User: A tyrosine flanked by a valine and an aspartate marks this site on a BppU N-terminal domain-containing protein from an uncultured Caudovirales phage.

The target is: MSLNFSHIKADTFDQVNFELKINDVAKNLTGAIIRMQLRTNADNVTPALSLTSVGSAGITITSPTAGLFRINTQIIDIPVYDYEYDIEIKFADNTVKTYVQGIFSITQEITR

The starting antibody Fv is: VH: QVQLQQSGAEVMKPGASVKISCKGTGYTFTYYNIEWVKQRPGHGLERIGEINPKSGVANYNEKFRGKATFTADKSSKTAYMQLSSLTSEDSAVYYCARPGDDFGRMGYWGQGTSVTVSS VL: DVLMTQTPLSLPVSLGDQASISCRSSQSLENRFGINKLEWYLQKPGQSPKLLIYKASNRASGVPDRFSGSGSGTDFTLKISRVEAEDLGVYYCFQTNYKTPTFGGGTKLEIK

How do they meet?

Reply: All structures and binding outcomes here are computed, not measured. Numbering runs sequentially along each chain. Heavy-chain loops surround that tyrosine, target Y81, while light-chain loops reach target D82, E84 and D86. Each variant is compared with the parent, the best design so far.

User: What about heavy-chain N to L at position 52 with light-chain F to L at position 33?

Reply: The variant comes out far behind in the prediction. In the parent, heavy-chain N52 touches target P79, and light-chain F33 covers target E84 and Q101 through I103. The variant cannot be placed reliably, and neither edit can be blamed alone.

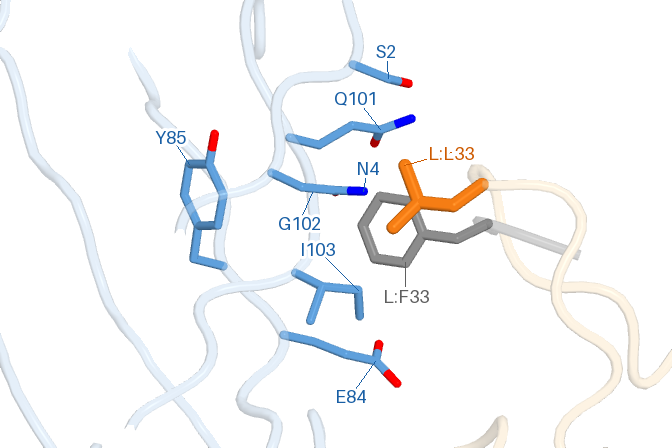
Light-chain F to L at position 33, old side chain gray and new orange, with target E84, Q101 and I103 in blue. In every panel, a dashed line is a polar contact in that particular model; the text counts only contacts that most of the models share.

User: Light-chain R to T at position 32 and Y to Q at position 98?

Reply: The modelled interaction gets stronger, and both edits carry forward. Light-chain T32 gives up a salt bridge to target D86, and light-chain Q98 loses a backbone hydrogen bond to target N41, which light-chain P101 now touches. These contacts hardly explain the gain.

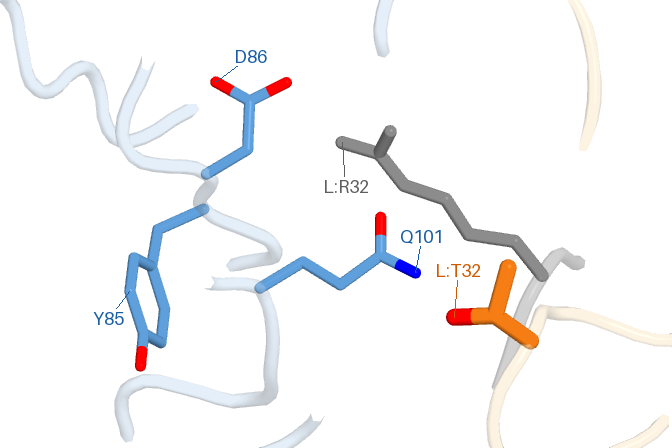
Light-chain R to T at position 32, near target D86 and Q101.

User: Heavy-chain R to G at position 105 with light-chain T to S at position 100?

Reply: This falls far behind in the prediction, with no dependable placement. The parent's heavy-chain R105 lies against target Y81 and hydrogen-bonds to target T40 and N41, while light-chain T100 bonds to target D43. Glycine probably cannot replace arginine's reach, though either edit could contribute.

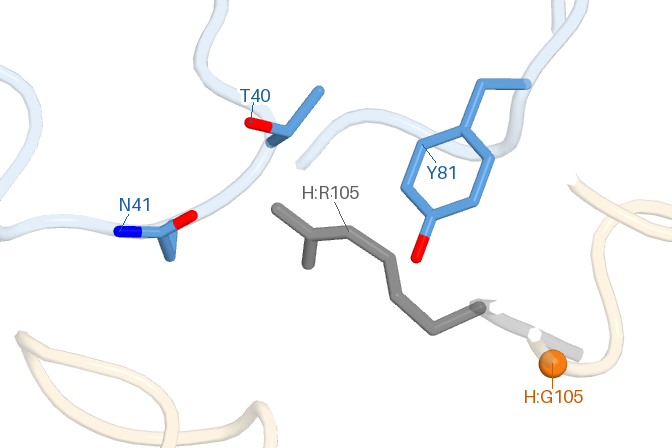
Heavy-chain R to G at position 105, overlaid on the parent's pose, with target T40, N41 and Y81.

User: Heavy-chain R to H at position 105 with light-chain K to N at position 37?

Reply: The modelled interaction gets much weaker, and the pose is uncertain. Both edits shorten positive side chains, plausibly sacrificing the arginine's contacts and the lysine's salt bridge to target E84.

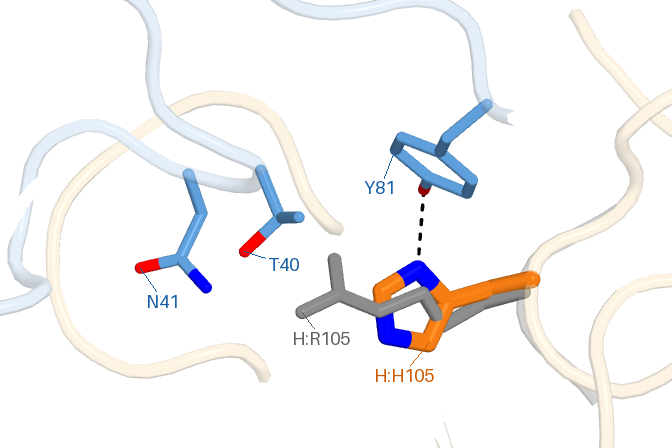
Heavy-chain R to H at position 105, beside target T40, N41 and Y81.

User: Light-chain T to R at position 32 alone?

Reply: The prediction is about level, so the parent stays. Arginine regains its salt bridge to target D86 and hydrogen bond to target Q101 without evident benefit. The earlier gain therefore probably comes from light-chain Q98.

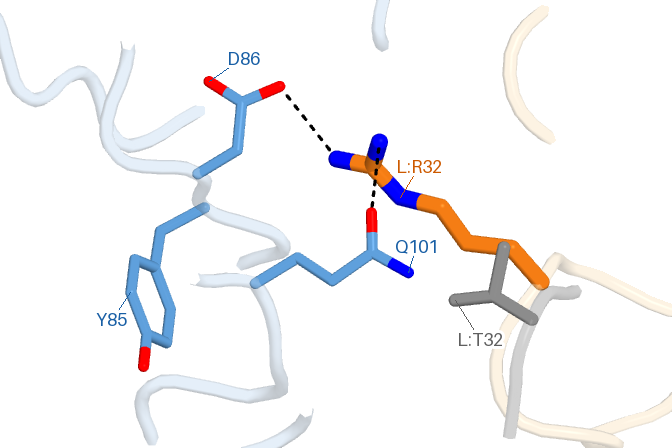
Light-chain T to R at position 32, near target D86 and Q101.

User: Light-chain Q to H at position 98?

Reply: It comes out far behind in the prediction. Histidine adds a backbone hydrogen bond to target N41 where glutamine has no steady partner, but heavy-chain E50 and R105 lose contacts with target T40. That rearrangement may be the cost.

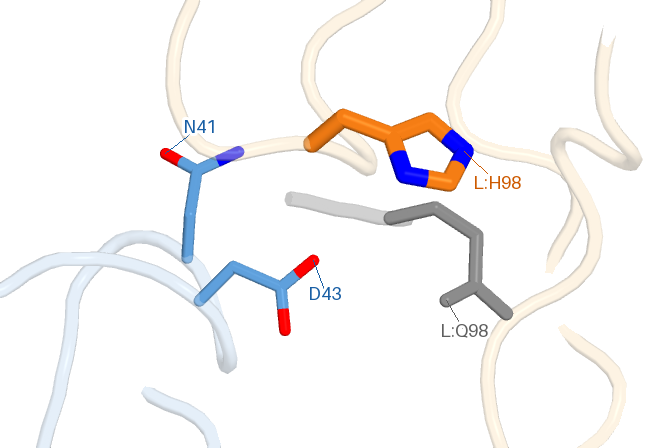
Light-chain Q to H at position 98, with target N41 and D43.

User: Heavy-chain P to L at position 99?

Reply: This comes out ahead in the prediction and becomes the parent. Proline touches target Y81, whereas leucine also reaches target V80. Fuller hydrophobic packing seems to outweigh polar losses elsewhere, including light-chain K55's salt bridge to target D82.

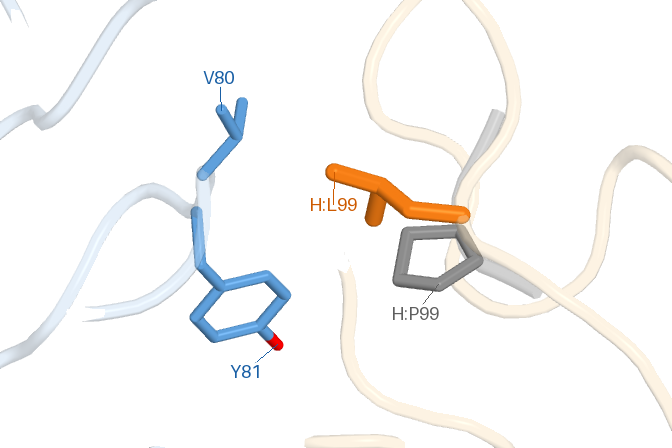
Heavy-chain P to L at position 99, beside target V80 and Y81.

User: Heavy-chain R to P at position 105, plus light-chain N to L at position 97, Q to H at position 98 and P to A at position 101?

Reply: The modelled interaction gets weaker. Heavy-chain P105 loses hold of target N41 and Y81. Light-chain L97 and H98 lose the parent's backbone hydrogen bonds along target N41 to D43, and light-chain A101's new bond to target D43 apparently cannot compensate.

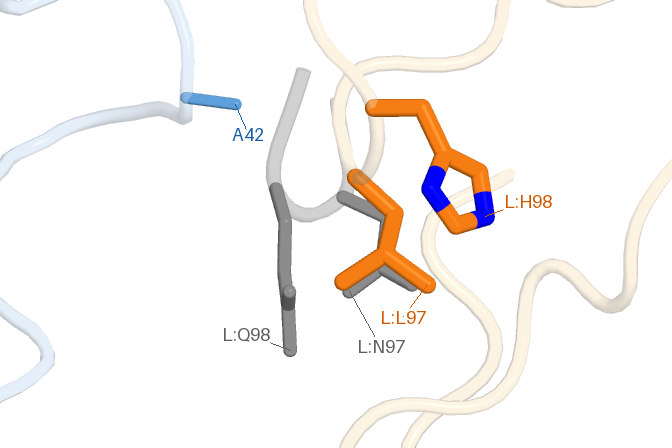
Light-chain N to L at position 97 and Q to H at position 98, near target A42, with the parent overlaid on the new pose.

User: Heavy-chain N to R at position 33 and N to D at position 59, plus light-chain T to R at position 32 and Q to H at position 98?

Reply: The prediction puts this ahead, and all four carry forward. Heavy-chain R33 keeps target P79 and adds packing and a hydrogen bond with target Y83, while heavy-chain D59 loses bonds to the target backbone. Light-chain R32 pairs with target D86, and light-chain H98 bonds to target N41. No edit earns the credit alone, and histidine's effect seems to depend on its surroundings.

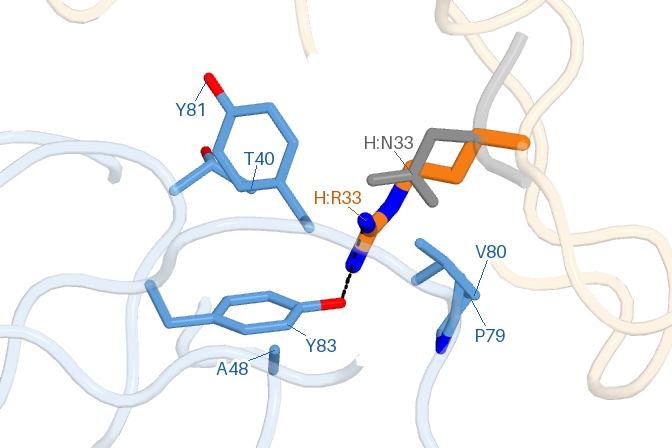
Heavy-chain N to R at position 33, with target P79, Y81 and Y83.

User: Heavy-chain D to H at position 59 and F to V at position 103, plus light-chain K to S at position 37 and H to Y at position 98?

Reply: The modelled interaction gets far weaker, leaving no trustworthy pose. Possible causes include removing heavy-chain F103's ring from target V80 through D82, and light-chain K37's charge from target E84.

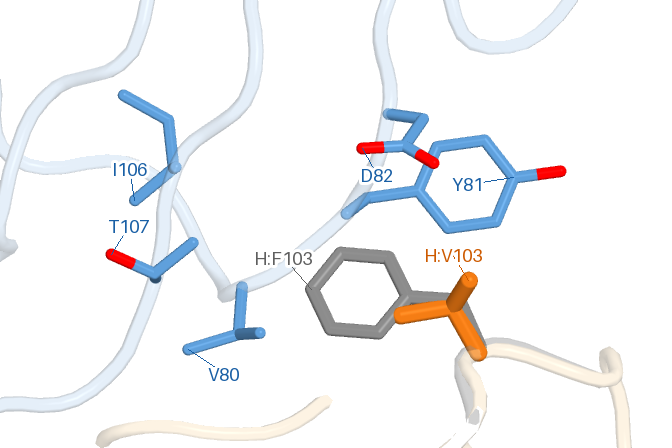
Heavy-chain F to V at position 103, overlaid on the parent's pose, with target V80, Y81 and D82.

User: Heavy-chain D to E at position 59, plus light-chain R to W at position 32, K to N at position 37 and T to M at position 96?

Reply: This lands far behind in the prediction, its placement unresolved. The charges pairing with target D86 and E84 are gone, and the added bulk may crowd the interface.

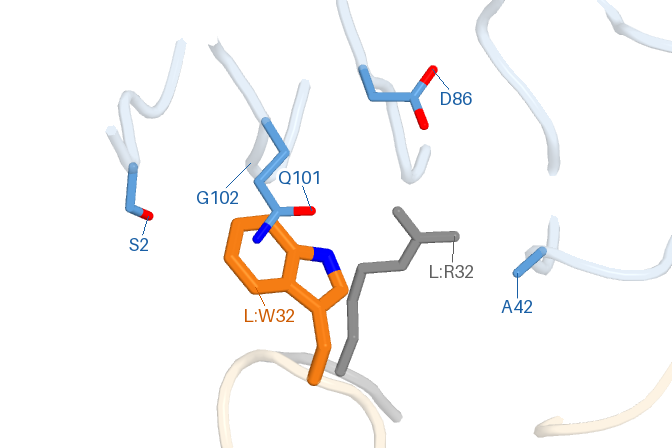
Light-chain R to W at position 32, overlaid on the parent's pose, near target D86 and Q101.

User: Heavy-chain D to N at position 59 and M to F at position 106?

Reply: The modelled interaction weakens. Before and after, heavy-chain position 59 only grazes the target and position 106 has no lasting contact. Light-chain H98 loses its bond to target N41, but the cause remains unclear.

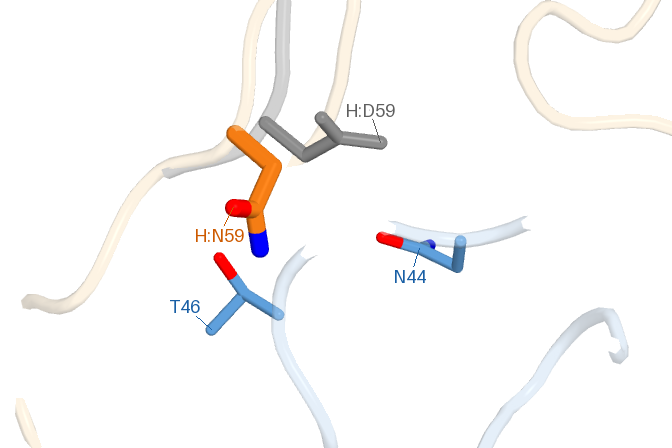
Heavy-chain D to N at position 59, near target N44 and T46.

User: Heavy-chain Y to W at position 31 with light-chain T to S at position 96?

Reply: The pair comes out behind in the prediction. Tryptophan adds contact with target A10 but loses tyrosine's hydrogen bond to target E109. Serine, like threonine, only brushes the target, so the missing tyrosine hydroxyl is a plausible cause.

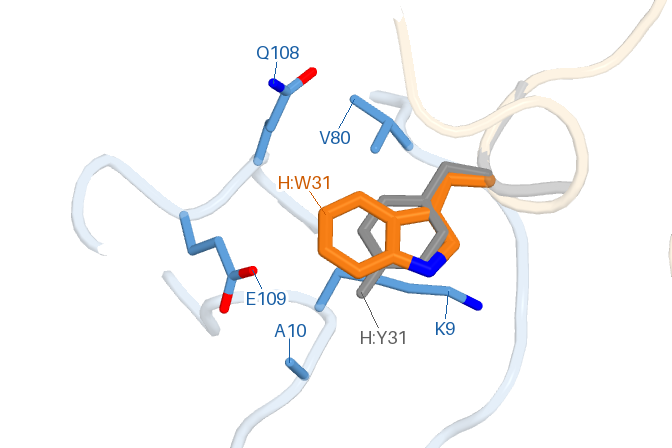
Heavy-chain Y to W at position 31, among target K9, A10, Q108 and E109.

User: Heavy-chain F to Y at position 103?

Reply: The modelled interaction is essentially unchanged, and the parent stays. Either ring covers target V80 through D82. Tyrosine's extra hydrogen bond to the backbone of target I106 apparently adds little.

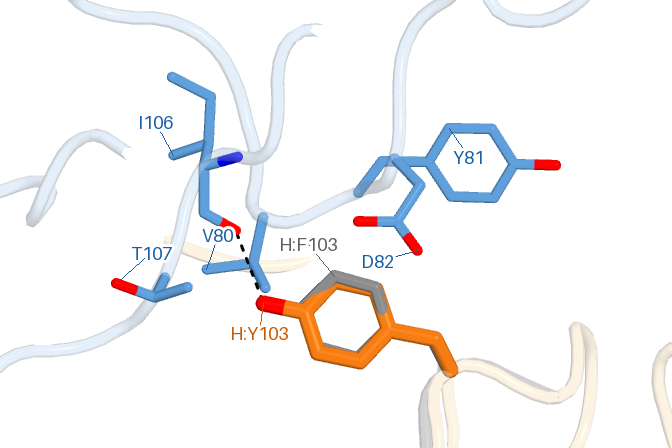
Heavy-chain F to Y at position 103, with target V80, Y81, D82 and I106.

User: Heavy-chain R to N at position 33 and K to G at position 54, plus light-chain K to F at position 37 and H to L at position 98?

Reply: The prediction puts this far behind. Salt bridges to target D77 and E84 disappear, as does contact with target Y83, although light-chain L98 gains packing against target D43. Removing so much positive charge probably suits this acidic surface poorly.

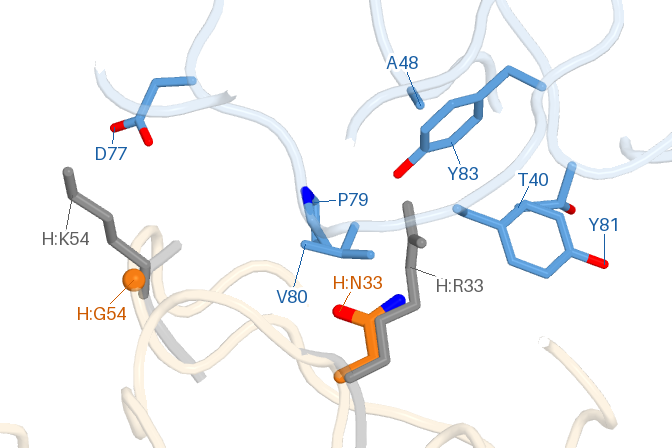
Heavy-chain R to N at position 33 and K to G at position 54, with target D77, P79 and Y83.

User: Heavy-chain R to I at position 33?

Reply: It roughly ties in the prediction and is not kept. Isoleucine retains target P79 but loses target Y83, while heavy-chain Y31 gains packing on target V80. Arginine's additional contacts therefore look dispensable.

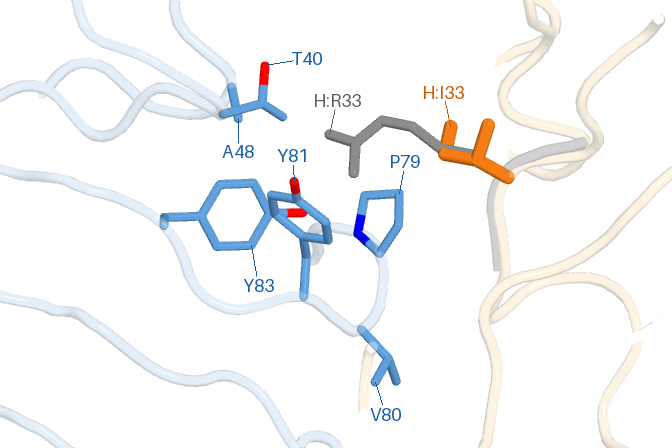
Heavy-chain R to I at position 33, near target P79 and Y83.

User: Light-chain T to A at position 96?

Reply: The modelled interaction holds about steady, so the parent remains. Threonine skims target N41 and Y81, and alanine only the former. Light-chain H98's bond to target N41 also disappears, suggesting it matters little.

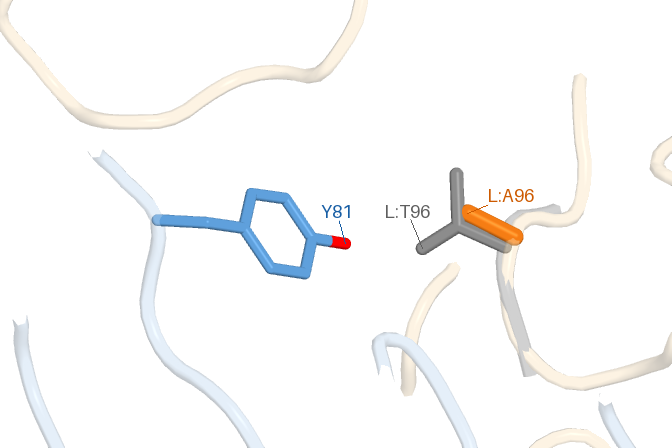
Light-chain T to A at position 96, beside target Y81.

User: Which design is best overall?

Reply: The current parent, which comes out far ahead of the start in the prediction, with a confidently modelled interface. It differs from the start by heavy-chain R33, D59 and L99 and light-chain H98.

Its sequence is: VH: QVQLQQSGAEVMKPGASVKISCKGTGYTFTYYRIEWVKQRPGHGLERIGEINPKSGVADYNEKFRGKATFTADKSSKTAYMQLSSLTSEDSAVYYCARLGDDFGRMGYWGQGTSVTVSS VL: DVLMTQTPLSLPVSLGDQASISCRSSQSLENRFGINKLEWYLQKPGQSPKLLIYKASNRASGVPDRFSGSGSGTDFTLKISRVEAEDLGVYYCFQTNHKTPTFGGGTKLEIK

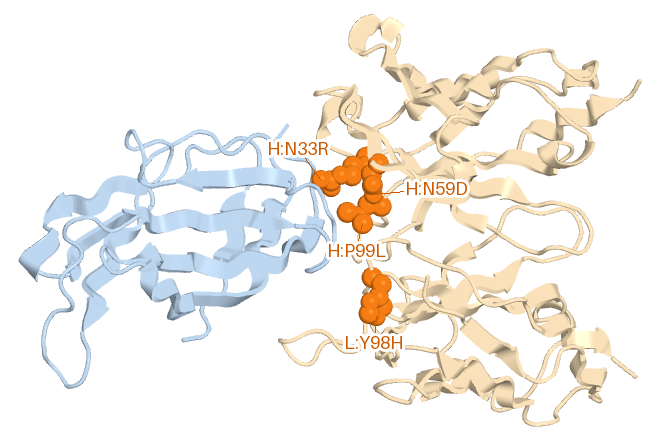
The final complex, target pale blue and binder pale orange, with side chains that differ from the start as orange spheres.

User: What does this target want from a binder?

Reply: The predictions favor hydrophobic cover over target V80 and Y81, from leucine at heavy-chain position 99 and an aromatic ring at heavy-chain position 103, with heavy-chain R105 alongside. They also favor keeping heavy-chain Y31 by target E109, light-chain F33 over target I103, and positive charges facing acids: light-chain K37 at target E84 and perhaps heavy-chain K54 at target D77. Apart from the leucine, these preferences rest mostly on combined edits.

Heavy-chain position 33 accepts arginine or isoleucine, light-chain position 32 arginine or threonine, and light-chain position 96 threonine or alanine. Avoid replacing heavy-chain R105 or light-chain K37, since every variant doing so falls behind in the prediction, and do not assume that an extra hydrogen bond or salt bridge strengthens the modelled interaction.